# Reading a Helical Surface: A Nanobody Against an Actinomycete Sterol-Binding Protein

A tryptophan on a helix is the most distinctive feature of this site. It is a broad aromatic side chain with alanine, glycine and arginine close by in the sequence. The target is a sterol-binding protein from Actinomycetes, perhaps only one domain of it, and the binder is a nanobody. Every structure here, and every gain, loss or tie in binding, is a computed estimate and not a laboratory measurement.

Target sequence: MADVEDVRAALDQVVATLDDVDDATRARIPDIAVAALVRDHSLAVAADLRGGRLTDVRDVDLVAFRAARLRLTMDSDVLLDLVEGRLSFGRAWARGRVKVDAHLRDLFLLRSFL

Starting nanobody, the first template: QVQLVESGGGSVQAGGSLRLSCAASGYTGGIHLMGWFRQAPGKEREGVAALLVQTRTTYYADSVKGRFTVSLDNAKNTVYLQMNSLKPEDTALYYCAAIVLPGYTGGRDVASDYWGQGTQVTVSA

The predicted pose of the binder on its target:
């Protein structure tokens, strides 16, 4: 279980990583509102993915998290593994280490991150 | 090359049942997600049901919940759509779709989606 400072740094790194993608990759990234729950910290964060960048990143309560159309749930060690490149998002989702709750249309849009 | 081959479409009266099949072949990576979309004339293609291959987690459109069941025969890499209590509004061309992973661990690998040719389902009143 990572401490909260490591979790916050990892979330910041996700934002930074998306800011650095090349134009071709950015063009494939869908526009979508997303929320994430780091389950072992009860920490929920929402953002808007727009033009391949995460904007309006904010803490949300669990009611707001459950209302989001795209919801990702993971433990803190999974988040760190993803950010540090030890685990791909596709593998994490496929193996149930990240729970993905989404409308069917949005599920296939997520191929851009696999 | 990945190929998705659908079968099982046809015509039925309202209240009837059909079972669609989609067999996948020609892939070198793992199949991540398999599912069904449909498109009625003059309408946008919409998702119907999908299944995450490794965990068997299922996803359904609200309009088909309780009536349709998606399932997988992993030995044959075949996904099924059991459609019960069919209604005229279920009339559409049904497409099988799959997301295939490249087969290696790595954050840079890009999954690809593949689509079948579609199979017609017609439900008469």
């Amino acid at each position: 279980m990572a401490d909260v400072e490591d979790v916050r740094a990892a979330l910041d790194q996700v934002v930074a990583t998306l800011d650095d993608v090349d134009d071709a990759t950015r063009a494939r990234i869908p526009d979508i509102a997303v929320a994430a729950l780091v389950r072992d910290h009860s920490l929920a964060v929402a953002a808007d993915l727009r033009g391949g960048r995460l904007t309006d990143v904010r803490d949300v309560d669990l009611v707001a998290f459950r209302a989001a159309r795209l919801r990702l749930t993971m433990d803190s060690d999974v988040l760190l593994d993803l950010v540090e490149g030890r685990l791909s998002f596709g593998r994490a989702w496929a193996r149930g280490r990240v729970k993905v709750d989404a409308h069917l249309r949005d599920l296939f849009l997520l191929r851009s991150f696999l | 090359q990945v190929q998705l081959v659908e079968s099982g479409g046809g015509s039925v009266q309202a209240g009837g049942s059909l079972r669609l099949s989609c067999a996948a072949s020609g892939y070198t990576g793992g199949i991540h997600l398999m599912g069904w979309f449909r498109q009625a004339p003059g309408k946008e293609r919409e998702g119907v049901a999908a299944l995450l291959v490794q965990t068997r987690t299922t996803y359904y459109a609200d309009s088909v919940k309780g009536r349709f069941t998606v399932s997988l025969d992993n030995a044959k890499n075949t996904v099924y759509l059991q459609m019960n209590s069919l209604k005229p509004e279920d009339t559409a061309l049904y497409y099988c779709a799959a997301i295939v992973l490249p087969g290696y661990t790595g954050g840079r690998d890009v999954a690809s989606d593949y689509w079948g040719q579609g199979t017609q389902v017609t439900v008469s009143a």

Numbering runs sequentially along each chain. The tryptophan is target Trp93. Near it in the modelled interface lie target Ala94 and Arg95, and a second helical stretch supplies Leu104, Arg105, Leu107, Phe108 and Arg111. The nanobody meets this surface with all three CDR loops and a little framework. Each variant below is compared with the template, meaning the best design so far.

## CDR3 beside Arg111

Problem: Binder Asp113 sits late in CDR3. Is the p.Asp113Val variant predicted to be an improvement over the template for binding the target?

Solution: Yes, a plain predicted improvement. Asp113 packs against target Arg111 and forms a salt bridge with it. Val113 gives up that charge pairing but still touches Arg111 and adds contact with target Phe108. A likely reason is that a nonpolar side chain suits the aromatic Phe108 better than a charged one. Val113 enters the template.

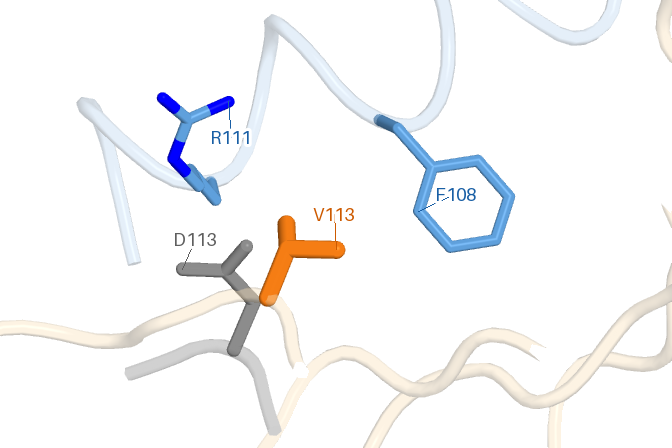
Close-up of p.Asp113Val, with the old side chain gray, the new one orange, and target Phe108 and Arg111 blue. Throughout, dashed lines are the polar contacts of just the one model drawn; the text counts only contacts that most of the models share.

## CDR1 and CDR2 around Trp93 and Ala94

Problem: Binder His32, in CDR1, lies against target Trp93, Ala94 and Leu114. Is the p.His32Asn variant predicted to be a stronger binder?

Solution: No, it is predicted to be a much weaker binder. Asn32 keeps only the Ala94 contact. Elsewhere, binder Thr55 loses Arg95, Ile99 loses Arg111 and Leu101 loses Leu114. Asparagine is smaller and has no aromatic ring, so it probably covers less of this surface. The template keeps His32.

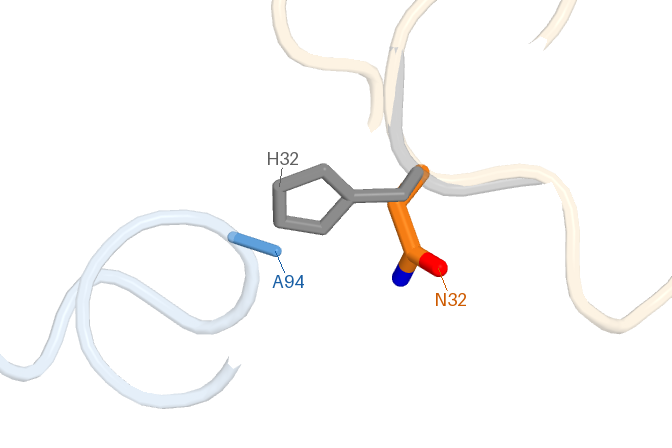
Close-up of p.His32Asn beside target Ala94, with the old binder laid onto the new pose.

Problem: Binder Thr55 is a CDR2 residue resting on target Arg95. Briefly: p.Thr55Ser and predicted binding?

Solution: Plainly improves it, by prediction. Ser55 gives up the Arg95 contact, but its side chain hydrogen-bonds to the backbone of target Ala94, and the two residues also pair backbone to backbone. His32 gains Gly90, and the backbone of binder Arg45 now hydrogen-bonds to target Arg105, while Leu52 loses Ala94. Serine keeps threonine's hydroxyl without its methyl group, which may make the fit easier. Ser55 joins the template.

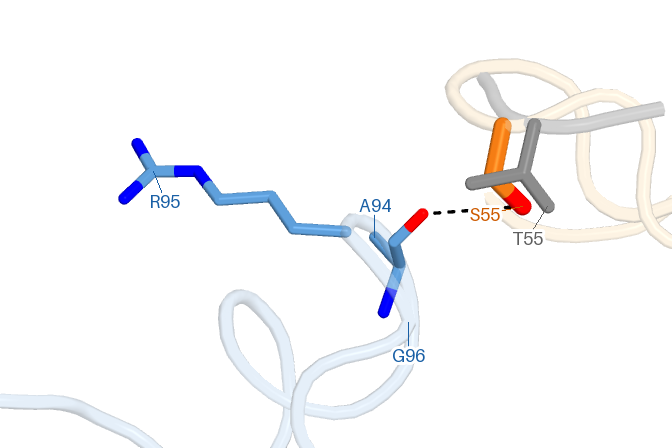
Close-up of p.Thr55Ser with target Ala94, Arg95 and Gly96.

Problem: His32 now touches target Gly90, Trp93, Ala94 and Leu114. Is the p.His32Phe variant a predicted improvement over the template?

Solution: No, it is a large step backward in the predictions. The whole pose shifts, and Phe32 ends up against target Val100 and Leu107 instead. Binder Phe37 loses its contact with Arg105, the Arg45 backbone bond to Arg105 disappears, and so does the backbone pairing between Ser55 and Ala94. Phenylalanine keeps an aromatic ring but lacks histidine's polar nitrogens, which may be part of the reason. The template is unchanged.

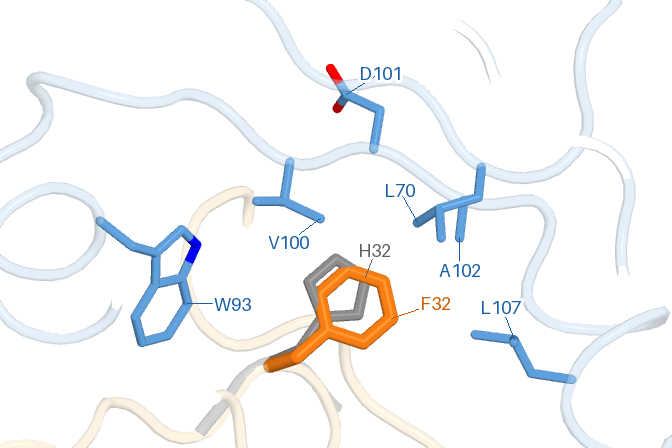
Close-up of p.His32Phe with target Trp93, Val100 and Leu107 among the residues drawn, the old binder laid onto the new pose.

Problem: Binder Tyr59, in CDR2, and Ala98, in CDR3, change together. Is the p.Tyr59Asp and p.Ala98Ser variant predicted to be a stronger binder?

Solution: No, it is predicted to be far weaker, and the model finds no dependable placement for it. In the template, Tyr59 hydrogen-bonds to Trp93 and to the backbone of Val100 and packs against Leu107, whereas Ala98 makes only marginal contact with Phe108. A small, charged aspartate is a poor stand-in for a large aromatic residue, but this pair cannot show which mutation does the harm. Neither is kept.

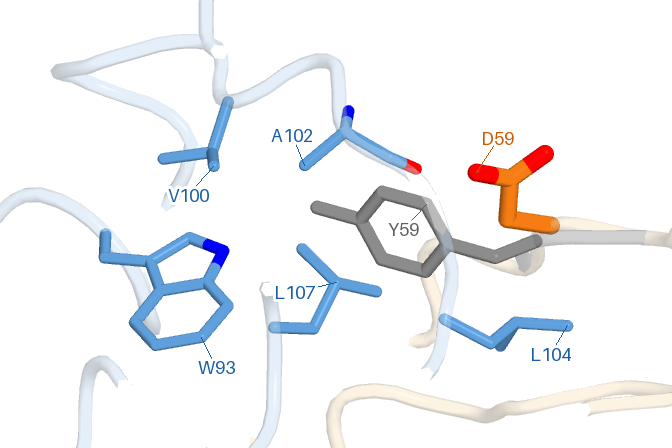
Close-up of p.Tyr59Asp near target Trp93, Val100 and Leu107, with the variant laid onto the earlier design's pose.

Problem: Position 32 takes an aliphatic side chain. Briefly: p.His32Leu and predicted binding?

Solution: Impairs it badly, by prediction. Leu32 still touches Trp93, Ala94 and Leu114, losing only Gly90, but the pose shifts and Ile99 lets go of Arg111. These modest contact changes don't fully explain so large a drop. Leucine lacks histidine's polar ring, which may matter here. His32 stays in the template.

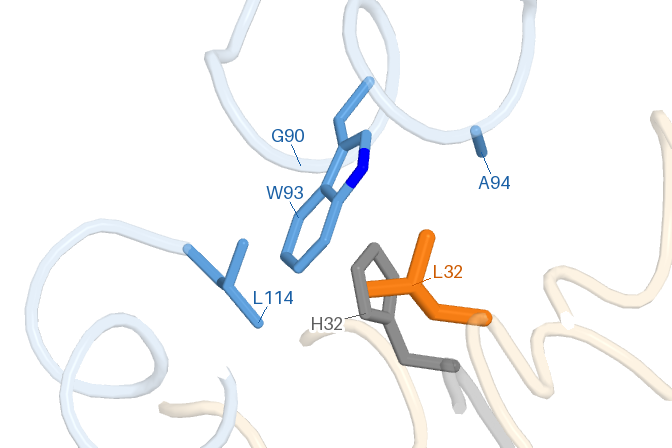
Close-up of p.His32Leu with target Gly90, Trp93, Ala94 and Leu114.

Problem: Two CDR2 residues, Ser55 and Tyr59, change at once. Is the p.Ser55Tyr and p.Tyr59Leu variant a predicted improvement over the template?

Solution: No, it is predicted to be a large step backward, again without a reliable pose. At stake are Ser55's hydrogen bonds with Ala94 and Tyr59's bonds to Trp93 and the Val100 backbone. Leucine has no hydroxyl to replace tyrosine's, and tyrosine is much bulkier than serine. Either change could plausibly hurt, and the pair does not separate them. The template stands.

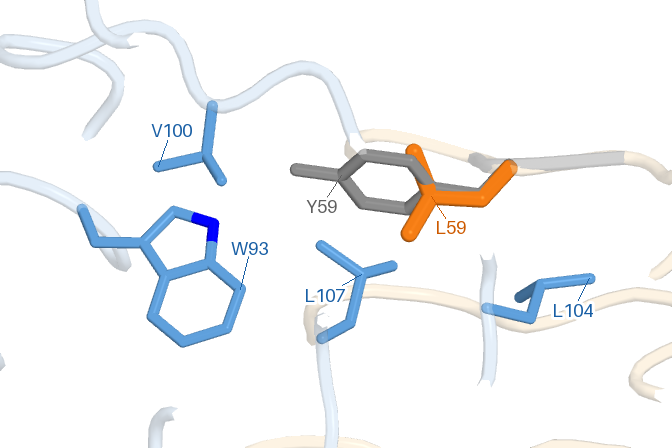
Close-up of p.Tyr59Leu with target Trp93, Val100, Leu104 and Leu107, the variant laid onto the earlier design's pose.

## CDR3 and Tyr59 along the Phe108 helix

Problem: Binder Val113 rests on target Phe108 and Arg111. Is the p.Val113Arg variant predicted to be a stronger binder?

Solution: No, it is predicted to be a much weaker binder. The pose shifts, and Arg113 leaves both residues for the target's own Phe113. His32 loses Gly90, and the Arg45 backbone bond to Arg105 goes too. Two positive charges repel, so an arginine placed beside target Arg111 is probably unwelcome. Val113 remains.

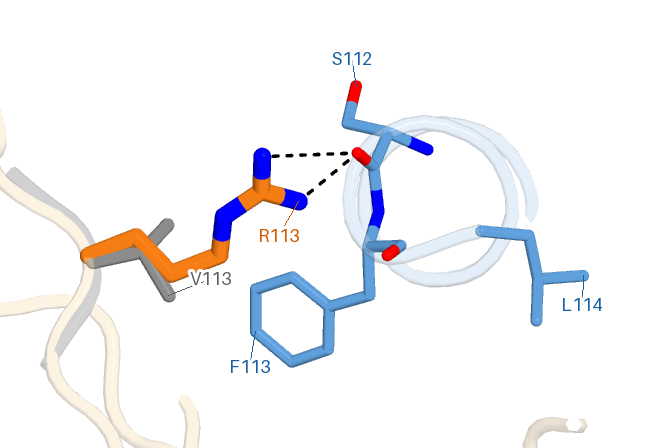
Close-up of p.Val113Arg with target Ser112, Phe113 and Leu114, the old binder laid onto the new pose.

Problem: Tyr59 now changes by itself. Briefly: p.Tyr59Arg and predicted binding?

Solution: Impairs it severely, by prediction. Arg59 keeps a side-chain hydrogen bond to the backbone of Val100 but loses both the bond to Trp93 and the packing on Leu107. Arginine is long and polar but has no aromatic ring, so it probably cannot do both of tyrosine's jobs. With no other mutation present, the predicted loss belongs to this one. Tyr59 stays.

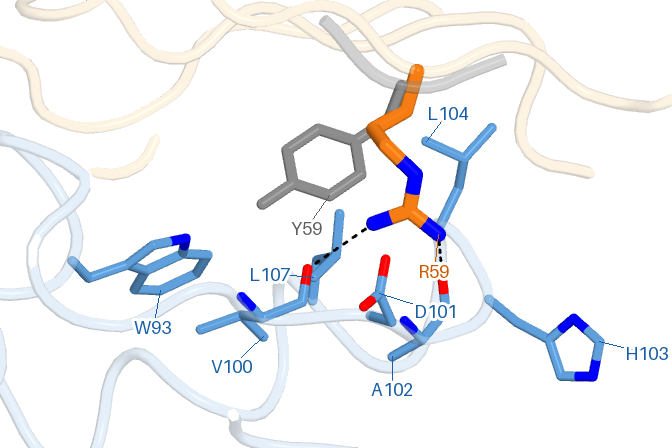
Close-up of p.Tyr59Arg with target Trp93, Val100 and Leu107 among the residues drawn.

Problem: Binder Ile99, in CDR3, packs against target Phe108 and Arg111. Is the p.Ile99Gln variant a predicted improvement over the template?

Solution: No, it is a large predicted step backward. Yet Gln99 keeps both contacts and adds a hydrogen bond to the backbone of Phe108, and binder Leu33 gains Leu107. The only listed loss is His32's contact with Gly90. The contacts do not explain the result, though a polar side chain may sit less comfortably than isoleucine against an aromatic one. Ile99 is retained.

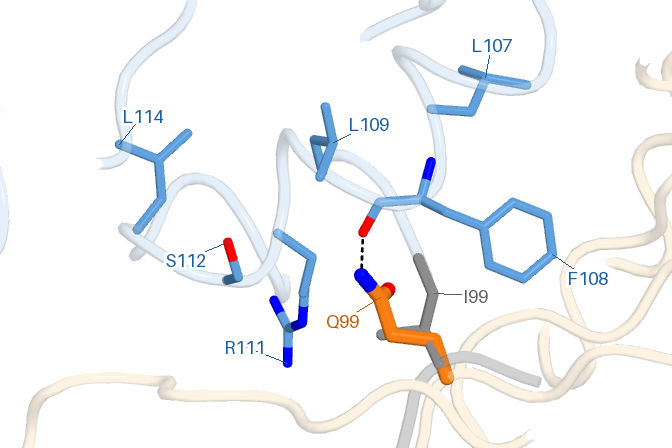
Close-up of p.Ile99Gln with target Phe108 and Arg111 among the residues drawn.

Problem: Tyr59 and Ile99 change together, both to nonpolar residues. Is the p.Tyr59Ile and p.Ile99Met variant predicted to be a stronger binder?

Solution: No, it is predicted to be far weaker, with no trustworthy pose. Ile59 cannot supply the hydrogen bonds that Tyr59's side chain makes to Trp93 and the Val100 backbone. That may account for much of the loss, but methionine at 99 is never modelled alone, so its share is unknown. Both mutations are dropped.

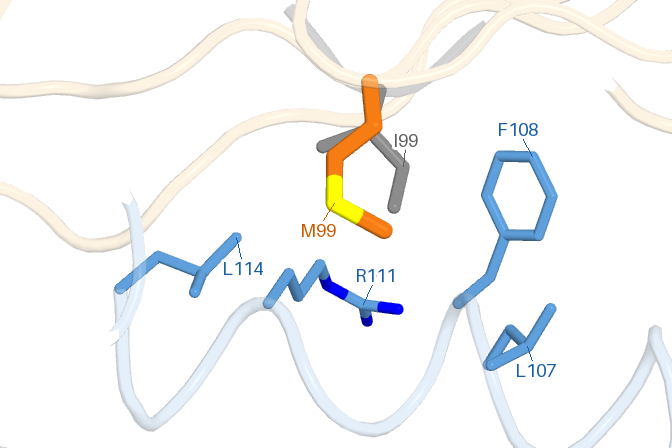
Close-up of p.Ile99Met with target Leu107, Phe108, Arg111 and Leu114.

Problem: Binder Leu101, in CDR3, packs on target Leu114. Briefly: p.Leu101Ala and predicted binding?

Solution: Impairs it, by a plain predicted margin. Ala101 makes no lasting contact with the target, so the Leu114 contact is lost. Alanine is probably too small to fill leucine's place. The template keeps Leu101.

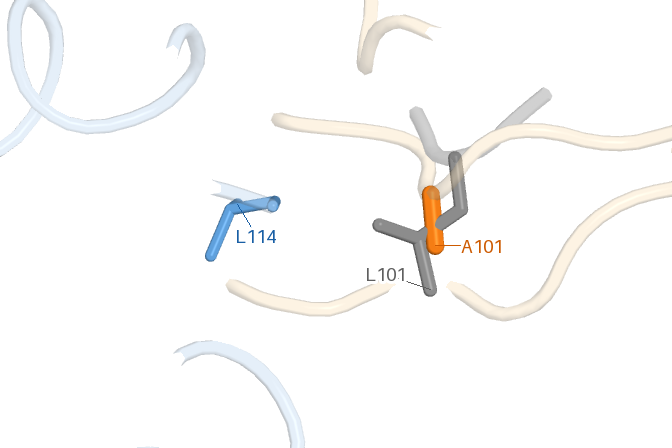
Close-up of p.Leu101Ala with target Leu114.

Problem: Binder Ala97, early in CDR3, touches target Phe108. Is the p.Ala97Met variant a predicted improvement over the template?

Solution: No, it is a large step backward in the predictions. Met97 still touches Phe108, but Leu33 no longer does, His32 loses Gly90, and the Arg45 backbone bond to Arg105 vanishes. The longer side chain probably crowds its neighbors. Ala97 stays.

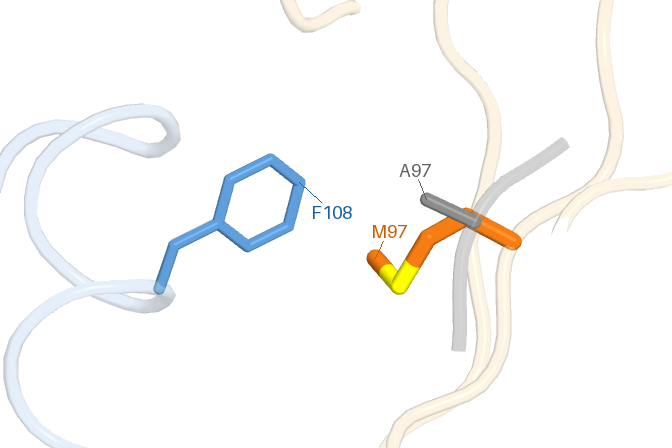
Close-up of p.Ala97Met with target Phe108.

## CDR2 beside Arg95

Problem: Binder Gln54 touches target Ala94, while Thr57 has no steady contact with the target. Is the p.Gln54Glu and p.Thr57Ile variant predicted to be a stronger binder?

Solution: Yes, plainly stronger by prediction. Glu54 keeps Ala94, packs on Arg95 and forms a salt bridge with it. Ile57 makes only slight contact with Gly96, and Ser55 gains Arg95. Opposite charges attract, so Glu54 is a plausible contributor, but the two mutations are not tested apart. Both enter the template.

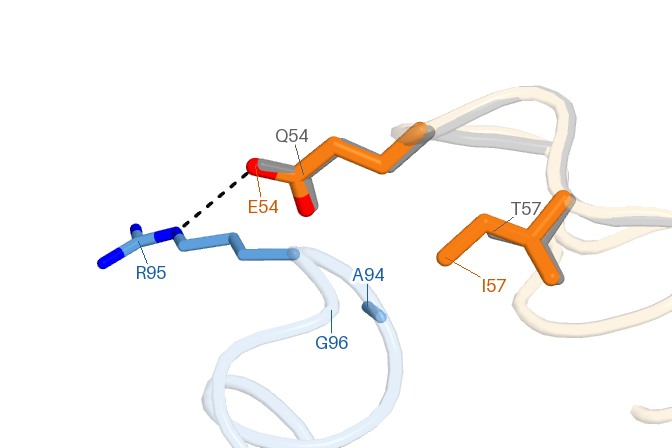
Close-up of p.Gln54Glu and p.Thr57Ile with target Ala94, Arg95 and Gly96.

Problem: In the updated template, Ser55 hydrogen-bonds with Ala94 and packs on Arg95. Briefly: p.Ser55Tyr alone and predicted binding?

Solution: Impairs it severely, by prediction, and no dependable pose emerges. The large tyrosine ring probably does not fit where a small serine sits. This time the mutation stands alone, so the predicted loss is its own. Ser55 remains.

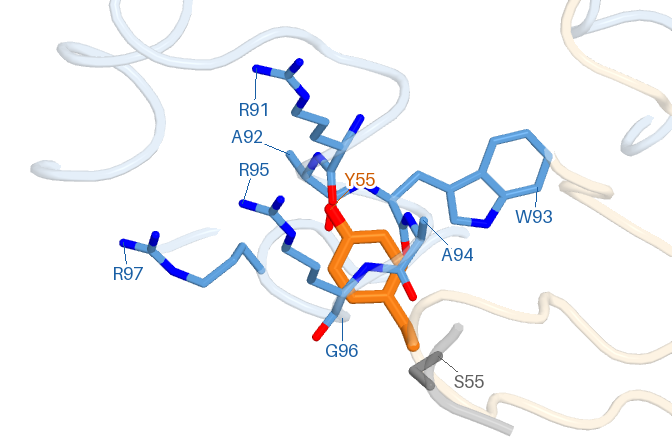
Close-up of p.Ser55Tyr with target Trp93, Ala94 and Arg95 among the residues drawn, the variant laid onto the earlier design's pose.

## CDR1 and CDR2 over Leu104, Leu107 and Phe108

Problem: Binder Leu33, in CDR1, packs on target Phe108. Is the p.Leu33Phe variant a predicted improvement over the template?

Solution: No, it is a large predicted step backward, even though contacts increase. Phe33 keeps Phe108 and adds Leu104 and Leu107, and binder Trp115 also reaches Phe108. The contacts leave this result unexplained; the larger ring may strain the fit. Leu33 stays.

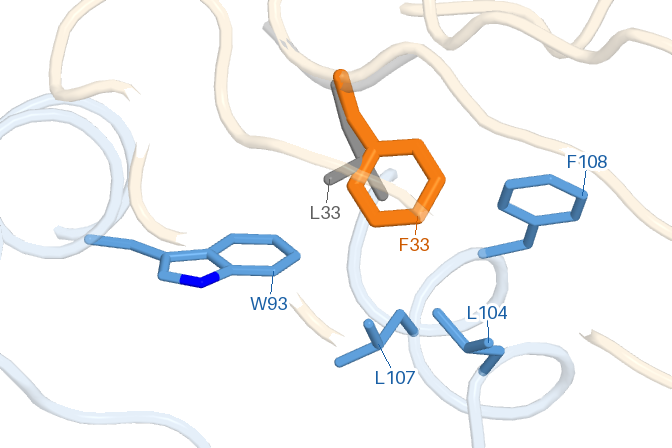
Close-up of p.Leu33Phe with target Trp93, Leu104, Leu107 and Phe108.

Problem: Tyr59 and Leu101 change together. Is the p.Tyr59Asp and p.Leu101Val variant predicted to be a stronger binder?

Solution: No, it is predicted to be much weaker. Asp59 keeps only Leu104, losing both hydrogen bonds and the Leu107 contact, while Val101 still packs on Leu114. The contacts point toward position 59, where aspartate lacks tyrosine's ring, but the pairing leaves that unproven. The template carries neither mutation.

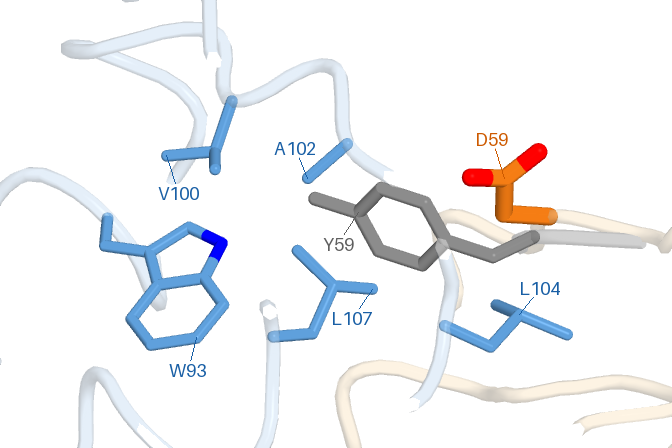
Close-up of p.Tyr59Asp with target Trp93, Val100, Ala102, Leu104 and Leu107.

## The complete interface

The best design overall is the template carrying Val113, Ser55, Glu54 and Ile57. It is predicted to bind far better than the starting nanobody.

Final design: QVQLVESGGGSVQAGGSLRLSCAASGYTGGIHLMGWFRQAPGKEREGVAALLVESRITYYADSVKGRFTVSLDNAKNTVYLQMNSLKPEDTALYYCAAIVLPGYTGGRDVASVYWGQGTQVTVSA

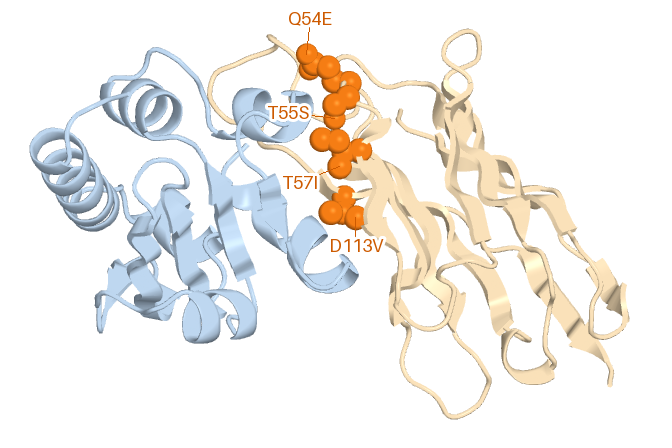
The whole final complex, target pale blue and binder pale orange, with the side chains that differ from the start as orange spheres.

## What this target wants from a binder

Around Trp93 and Ala94, the predictions favor histidine at binder position 32; asparagine, phenylalanine and leucine all fare far worse. Position 55 wants a small hydroxyl residue, with serine ahead of threonine and tyrosine strongly disfavored. Position 59 wants tyrosine, which combines hydrogen bonding with aromatic bulk. Arginine fails there alone, while aspartate, leucine and isoleucine fail only in company, so the evidence against them is less direct.

Beside Arg95, an acidic residue at position 54 looks favorable, though its benefit is not separated from that of isoleucine at 57. Negative charge is not a general answer to the target's arginines, however: next to Arg111 and Phe108, position 113 favors valine over both aspartate and arginine.

Along Phe108 and Leu114, the predictions favor keeping Leu33, Ala97, Ile99 and Leu101. Avoid extra bulk at 33 and 97, a polar glutamine at 99, and trimming 101 to alanine. Above all, don't judge a mutation by its contacts alone: both p.Ile99Gln and p.Leu33Phe gain contacts, yet both are predicted to bind much less well.